Student: The target is a PEP-CTERM sorting domain-containing protein from Phycisphaerae.

Target sequence: MNKFFTACSALLCATGAQAAIIDTYQVGTGLNTSTVQVDFQNGNGYLFEVSWQGAGTTGWDLMVTIADEIDGFDLDFSTSEWGVFLMGITAFDDNDWGTGAGWQDGIEDYWHYWTSDSMGDPWVSSMVGVDSRLVSDGSMDGWVFMSPDAPQLVPAPGAIALLAIGFAARRRRR

Starting minibinder: QELSKNGKLTKEQLVEKYKGPALAQNFPRIMAAAKSPEALEALLEELAERFEAFIEKQLEKQQ

Backbone model:
């Protein structure tokens, strides 16, 4: 009993709260693929694998593709001479909205934009807005509401699956 | 938008294209840092270095 609970506790500690990735979706068409990660304030994360084609494709083009193809994914944004300002993202029952109005009180109530040139490369806070960010095959875009930290770590799916399969297989042998 | 003869933007044209978007993207951090001259100076130095790196990456993407 204690060893079983200890093993469960160790597994939970190793994975932390990263089981908050709700699901992964696939949208778009084309020869290139980029990933968009959206982390809501409540800890829920969503992954979108977006296929695309064409030189000059931007992070905004990826977001529009997701919103066009997935019912329940909605964007609230404004446009100016300097580009798109993304205020709100809705993914099914999750919604966060903000304009950064709390900055004078040290509250970062807005969507933070992060980029990576390849899966496995560290996240970098984006130098430009989403409609100025050119994407490339294998690139990643990340959105985090309010937190100044990079997008949450996504557990290696194979490692978690191997642990689950091994545990289930041993139990079923008997 | 002015292009070079081969359709590629020069470094100066890229700077002009992206300086506004970069300032807008970093506005919340700039305003927060403005409470302290030392913090603002450090942030502006960081942003200048990052902006230069961003521009060099855009040049590379044009080949």
């Amino acid at each position: 009993m204690n060893k079983f609970f200890t093993a469960c506790s160790a597994l939970l500690c190793a994975t932390g709260a990263q089981a908050a990735i709700i699901d992964t979706y696939q949208v778009g068409t084309g020869l290139n693929t980029s990933t968009v990660q959206v982390d809501f304030q409540n800890g829920n994360g969503y992954l979108f694998e977006v296929s695309w084609q064409g030189a000059g494709t931007t992070g905004w083009d990826l977001m529009v593709t997701i919103a066009d193809e997935i019912d329940g994914f909605d964007l609230d944004f404004s446009t100016s001479e300097w580009g798109v300002f993304l205020m709100g993202i809705t993914a099914f029952d999750d919604n966060d909205w903000g304009t950064g109005a709390g900055w004078q009180d040290g509250i970062e109530d807005y969507w933070h934009y992060w980029t990576s040139d390849s899966m496995g490369d560290p996240w970098v806070s984006s130098m430009v807005g989403v409609d100025s960010r050119l994407v490339s095959d294998g690139s990643m875009d990340g959105w985090v509401f309010m937190s100044p930290d990079a997008p949450q770590l996504v557990p290696a799916p194979g490692a978690i699956a191997l642990l689950a399969i091994g545990f289930a297989a041993r139990r079923r042998r008997r | 938008q002015e292009l070079s003869k081969n359709g590629k933007l020069t470094k100066e044209q890229l700077v002009e294209k992206y300086k506004g978007p970069a300032l807008a993207q970093n506005f919340p951090r700039i305003m927060a840092a403005a409470k302290s001259p030392e913090a603002l100076e450090a942030l502006l130095e960081e942003l200048a270095e990052r902006f230069e790196a961003f521009i060099e990456k855009q040049l590379e993407k044009q080949q």

All structures and shifts in binding here come from prediction, not measurement.

Is predicted binding gained or reduced when the binder takes Y18T+P28A?

Tutor: Reduced, by a lot. In the binder's first helix, Tyr18 rests against target Ser132, and Pro28 against target Tyr110. With both rings replaced by smaller groups, no reliable bound arrangement emerges. Lost packing is a plausible cause, though either edit could be responsible. The starting design remains the current lead.

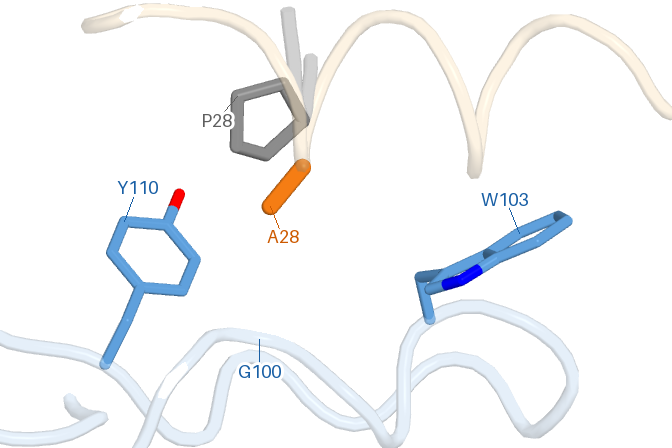
P28A beside target Trp103 and Tyr110, with the old side chain gray, the new one orange and target residues blue. Throughout, dashed lines are the polar contacts of just the one model drawn; only those that persist from model to model count as bonds in the text.

Student: Tighter or looser predicted binding after R50V+K57H?

Tutor: Much looser. In the binder's second helix, Arg50 hydrogen-bonds to the backbone of target Ser125 and lies against target Met127, while Lys57 forms a salt bridge with target Asp117. Valine's side chain cannot hydrogen-bond, and histidine is shorter than lysine and mostly uncharged, which may be why this variant has no convincing placement.

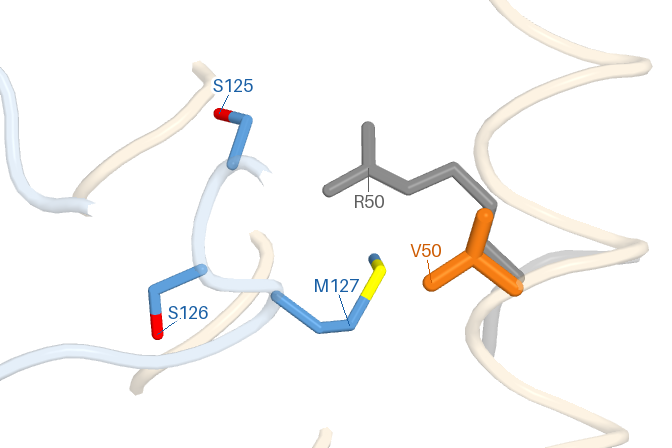
R50V, overlaid on the earlier design's pose, near target Ser125, Ser126 and Met127.

Student: Does P21N+Q25I hurt or help modelled binding?

Tutor: It hurts. Pro21, in the binder's first helix, only grazes the target, whereas Asn21 hydrogen-bonds to the target backbone at Trp82 and Gly129 and touches Val128. Binder Gln25 lies against target Met127 and Val128; isoleucine keeps Val128 but trades Met127 for Tyr113. These contacts don't readily explain the loss, and the step cannot separate the edits.

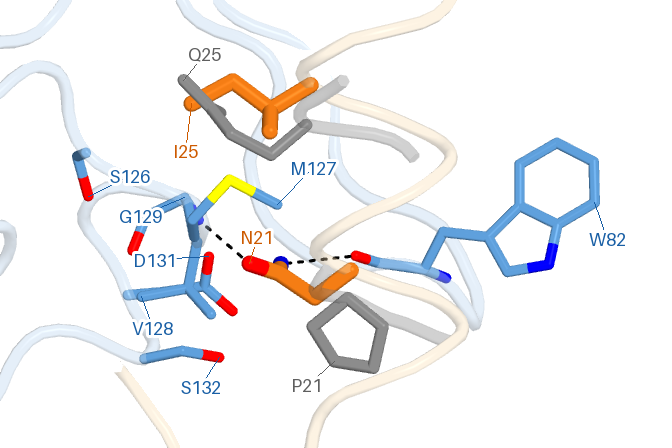
P21N+Q25I among target Trp82, Met127, Val128 and Gly129.

Student: Is computed binding worse or better with P21M?

Tutor: Far worse. Binder Pro21 sits close to target Trp82 and the loop from Met127 to Ser132, and with methionine there the binder cannot be placed with confidence. A long side chain may simply lack room.

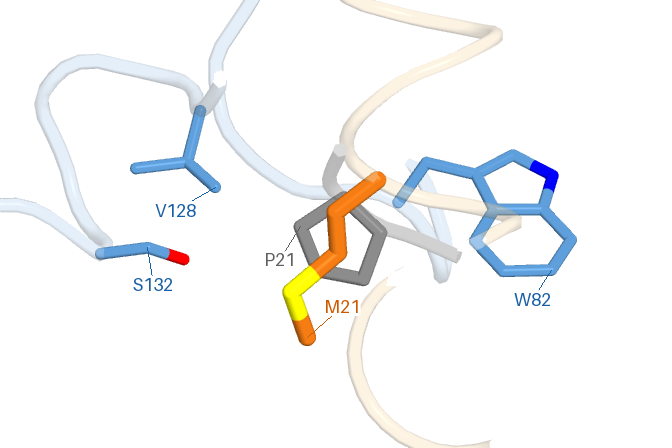
P21M near target Trp82, Val128 and Ser132.

Student: Would you expect R50F+K61D to loosen the binder's hold?

Tutor: Yes, it is predicted to loosen greatly. Phenylalanine cannot reproduce the hydrogen bond from binder Arg50 to target Ser125. Binder Lys61 bonds to the backbone of target Leu134 but sits near the positive target Arg133, so aspartate might seem a good match. Yet no dependable complex appears. Both steps that remove Arg50 fare badly, which suggests it matters, though neither isolates it.

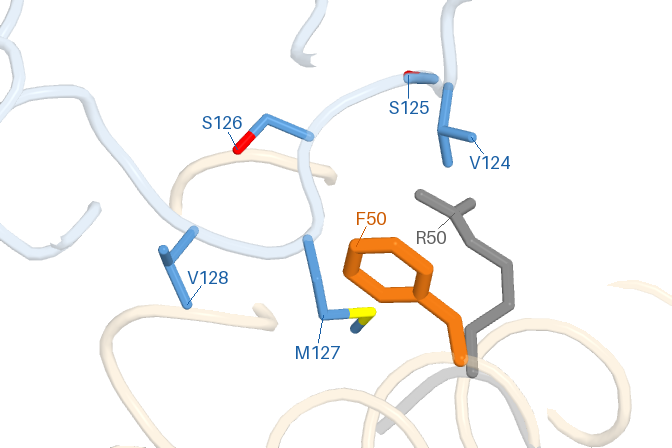
R50F, overlaid on the earlier design's pose, beside target Ser125, Ser126 and Met127.

Student: Frankly, is A22V+K57N bad news for binding?

Tutor: Yes, predicted binding suffers badly. Binder Ala22 nestles against target Met127, where a branched valine might crowd it, and asparagine lacks the charge that pairs binder Lys57 with target Asp117. The new complex is too uncertain to confirm either explanation.

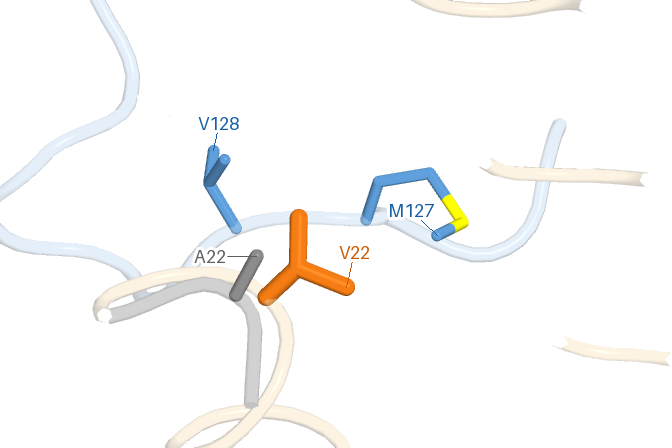
A22V next to target Met127 and Val128.

Student: Is modelled binding gained or reduced with F51W?

Tutor: Neither; it's about unchanged. Phe51, in the binder's second helix, leans on target Met127, and tryptophan does likewise, so either aromatic ring seems to serve. Binder Arg50 also picks up a hydrogen bond to the backbone of target Ser126, without evident benefit. The starting design is still the current lead.

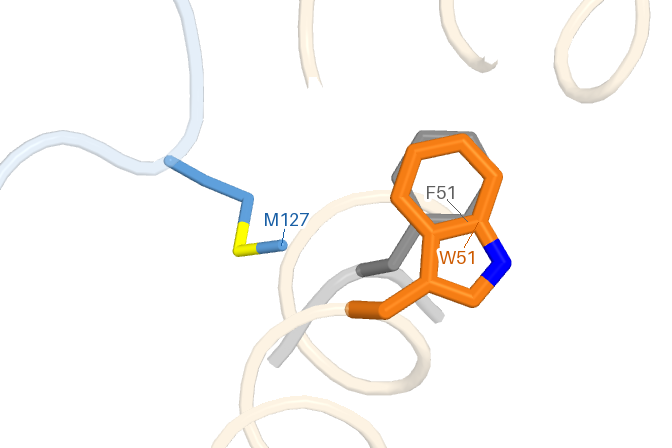
F51W beside target Met127.

Student: Tighter or looser after F54L+K57W?

Tutor: Far looser, by the prediction. Binder Phe54 covers target Met127 and Val128, and leucine offers less surface for that hydrophobic pair. Tryptophan at binder position 57 swaps the salt bridge to target Asp117 for a bulky neutral ring. Either could contribute, and the variant has no trustworthy bound structure to inspect.

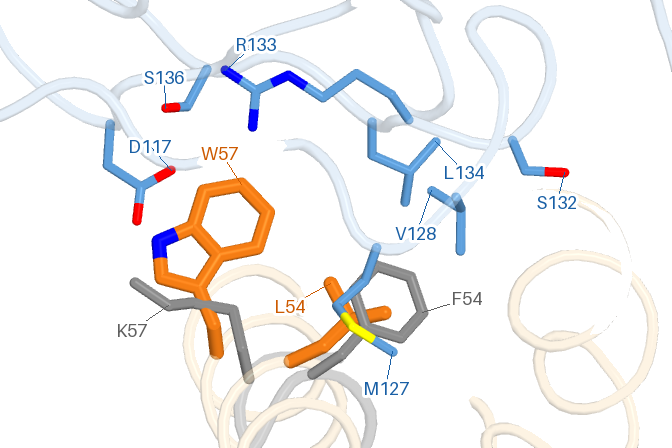
F54L+K57W near target Asp117, Met127 and Val128.

Student: Say whether P21S hurts or helps predicted binding.

Tutor: It helps greatly. Where proline only brushes the target, binder Ser21 hydrogen-bonds to the backbone of target Gly129 and to target Ser132. A small hydroxyl-bearing side chain seems to fit where methionine does not. Losing proline could also relax the helix, though that doesn't rescue P21M. The P21S design becomes the current lead.

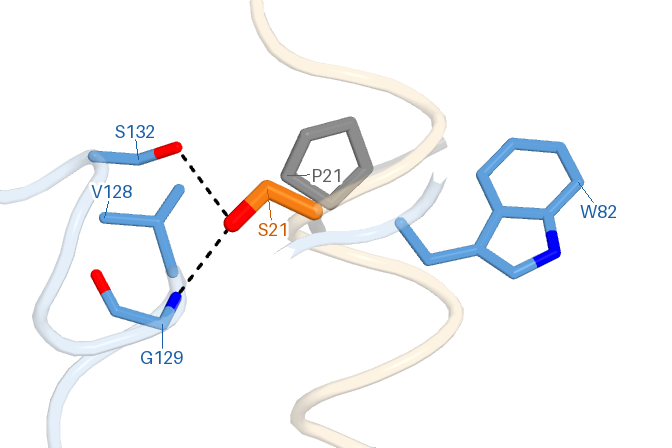
P21S among target Trp82, Val128, Gly129 and Ser132.

Student: Is computed binding worse or better when that lead takes K57T?

Tutor: Neither; it's essentially the same. Binder Lys57's salt bridge to target Asp117 disappears, and threonine makes no lasting contact. So the bridge looks dispensable, at least with Ser21 present. That shifts suspicion toward R50V, A22V and F54L in the earlier pairs, although those had different replacements at position 57 and still had Pro21. The current lead keeps lysine.

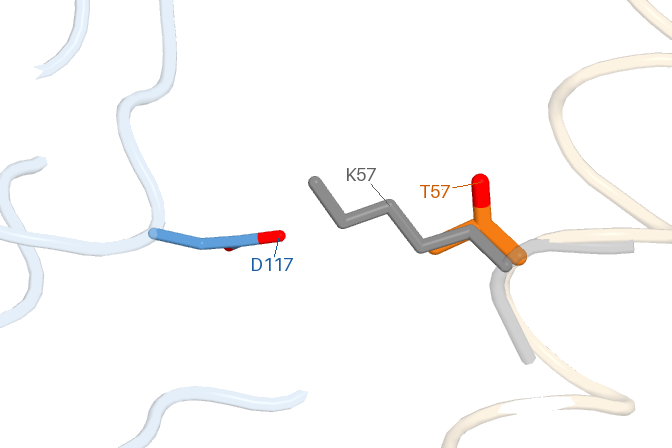
K57T near target Asp117.

Student: Would you expect S21A to loosen the hold on the target?

Tutor: Yes, the modelled hold loosens sharply. Alanine touches target Val128 but loses both hydrogen bonds, to Gly129 and Ser132. Since alanine is serine without the hydroxyl, this strongly suggests that the hydroxyl is what counts, and that being small and suited to a helix is not enough. Binder Ser21 stays.

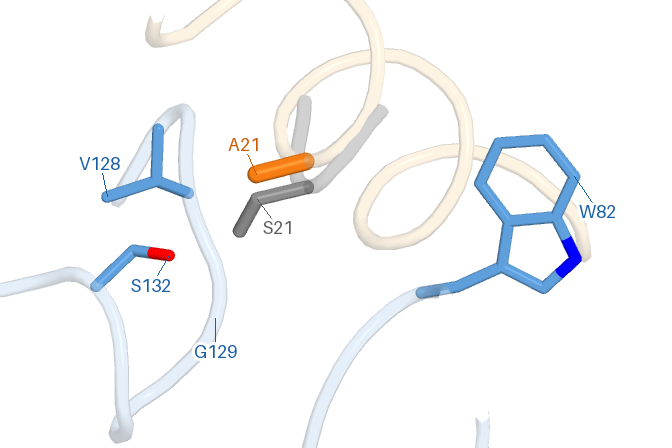
S21A beside target Val128, Gly129 and Ser132.

Student: Honestly, is K5E+A32R bad news for predicted binding?

Tutor: No, it's neutral news. Binder position 5 lies in a loop and has no stable contact with the target as lysine or glutamate. Ala32, in the binder's first helix, skims target Trp103, while arginine reaches target Glu108 and forms a salt bridge. Such a pair may gain little over contact with water. Neither edit is kept from this step.

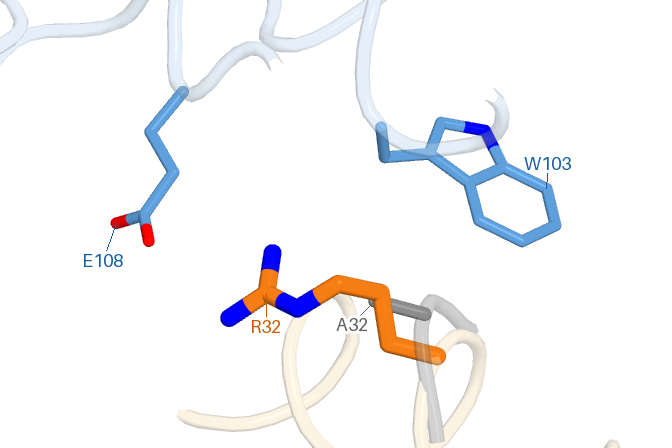
A32R near target Trp103 and Glu108.

Student: Is computed binding gained or reduced with F27A+A32R?

Tutor: Neither; it stays about level. Binder Arg32 again pairs with target Glu108, and binder position 27 has no persistent target contact with or without its ring. The new salt bridge once more brings no visible advantage, and the current lead stands.

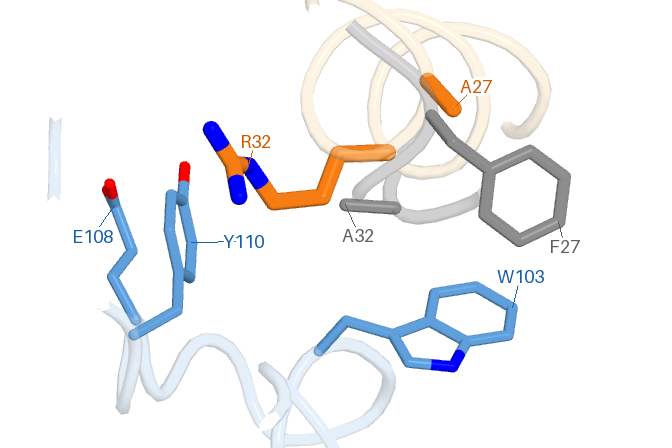
F27A+A32R with target Trp103, Glu108 and Tyr110.

Student: Tighter or looser predicted binding after M31A?

Tutor: Looser. Met31, in the binder's first helix, lies against target Trp103. Alanine still touches that ring, but a lone methyl group probably covers much less of it than a long, flexible hydrophobic chain. Methionine is retained.

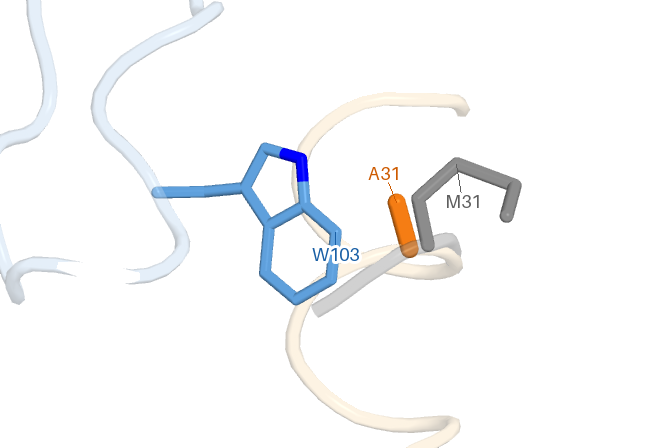
M31A beside target Trp103.

Student: Does Q25R+K61Q hurt or help modelled binding?

Tutor: It hurts. Binder Arg25 keeps glutamine's contacts with target Met127 and Val128, and adds packing on target Tyr113 and a hydrogen bond to the backbone of target Trp111. Binder Gln61 removes a positive charge near target Arg133 and makes no regular contact. All that looks favorable, so the contacts don't account for the loss. Both steps replacing Gln25 lose ground, but each includes another edit.

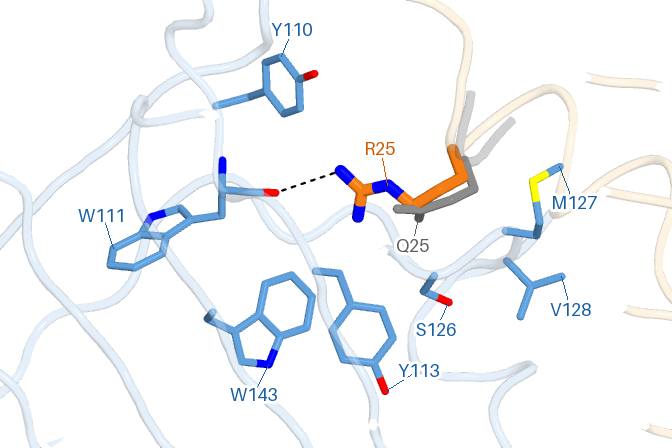
Q25R among target Trp111, Tyr113, Met127 and Val128.

Student: Is predicted binding worse or better with K5E+N26Q?

Tutor: Better. Asn26, in the binder's first helix, hydrogen-bonds to the backbone of target Met127. Glutamine, one methylene longer, keeps that bond, adds another to the backbone of target Ser126, and settles against Met127. Binder Glu5 still doesn't engage the target and was part of a neutral step earlier, so N26Q is the likelier cause, though it isn't tested alone. Both edits join the current lead.

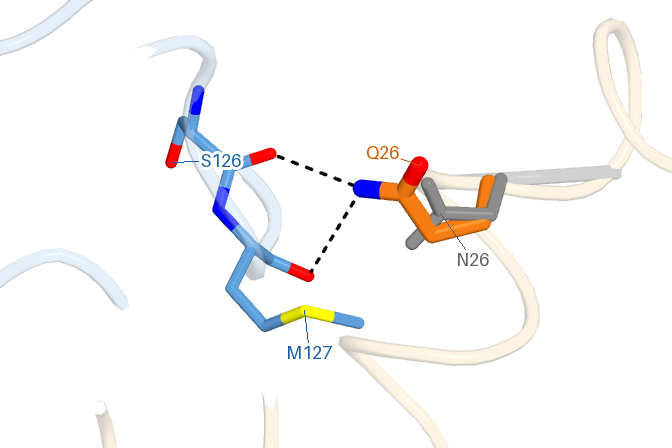
N26Q beside target Ser126 and Met127.

Student: Would you expect A24V to loosen this binder's hold?

Tutor: No, the predicted hold is about unchanged. Binder Ala24 rests on target Trp82. Valine keeps that contact and also reaches target Phe85, which binder Pro28 now touches too. The extra hydrophobic contact brings no clear gain, so alanine stays.

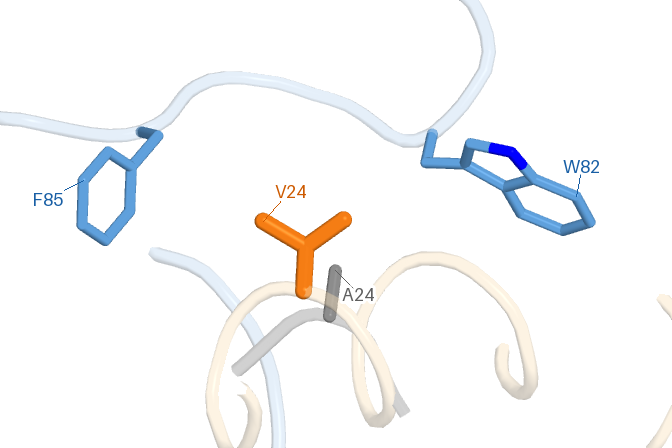
A24V near target Trp82 and Phe85.

Student: Which design comes out best overall?

Tutor: The one carrying K5E+P21S+N26Q. It is predicted to bind far better than the starting design, and its interface is modelled with confidence.

Final minibinder: QELSENGKLTKEQLVEKYKGSALAQQFPRIMAAAKSPEALEALLEELAERFEAFIEKQLEKQQ

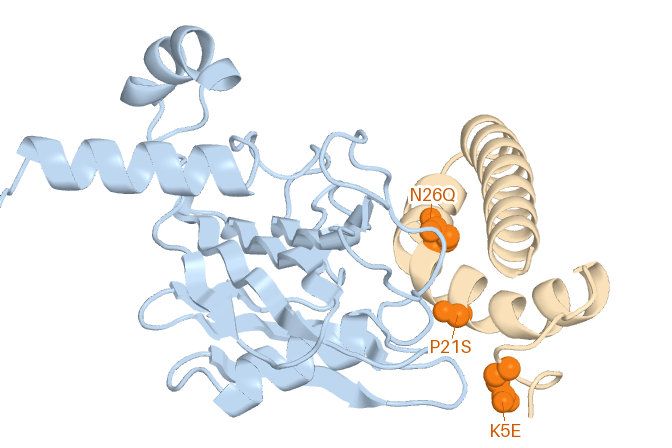
The whole final complex, with the target pale blue, the binder pale orange and the side chains of K5E+P21S+N26Q as orange spheres.

Student: So what does this target want from a binder?

Tutor: The predictions favor a close fit around the target loop from Ser125 to Ser132, combining hydrogen bonds to its backbone with cover for Met127 and Val128. The clearest preference is for serine at binder position 21, with its small size and its hydroxyl. Glutamine appears to suit position 26, and Arg50 supplies another backbone bond. Binder Ala22, Gln25, Phe51 and Phe54 surround target Met127, and tryptophan does about as well at 51. Beyond that loop, a long hydrophobic side chain at binder position 31 is favored against target Trp103, and alanine or valine at 24 against target Trp82.

The predictions argue against proline, alanine or methionine at binder position 21, and against trimming Met31 to alanine. They also favor keeping binder Tyr18, Ala22, Gln25, Pro28, Arg50 and Phe54, though that evidence comes only from paired edits. Salt bridges to target Asp117 or Glu108 make little difference to predicted binding once Ser21 is in place, and extra contacts alone do not promise a better design.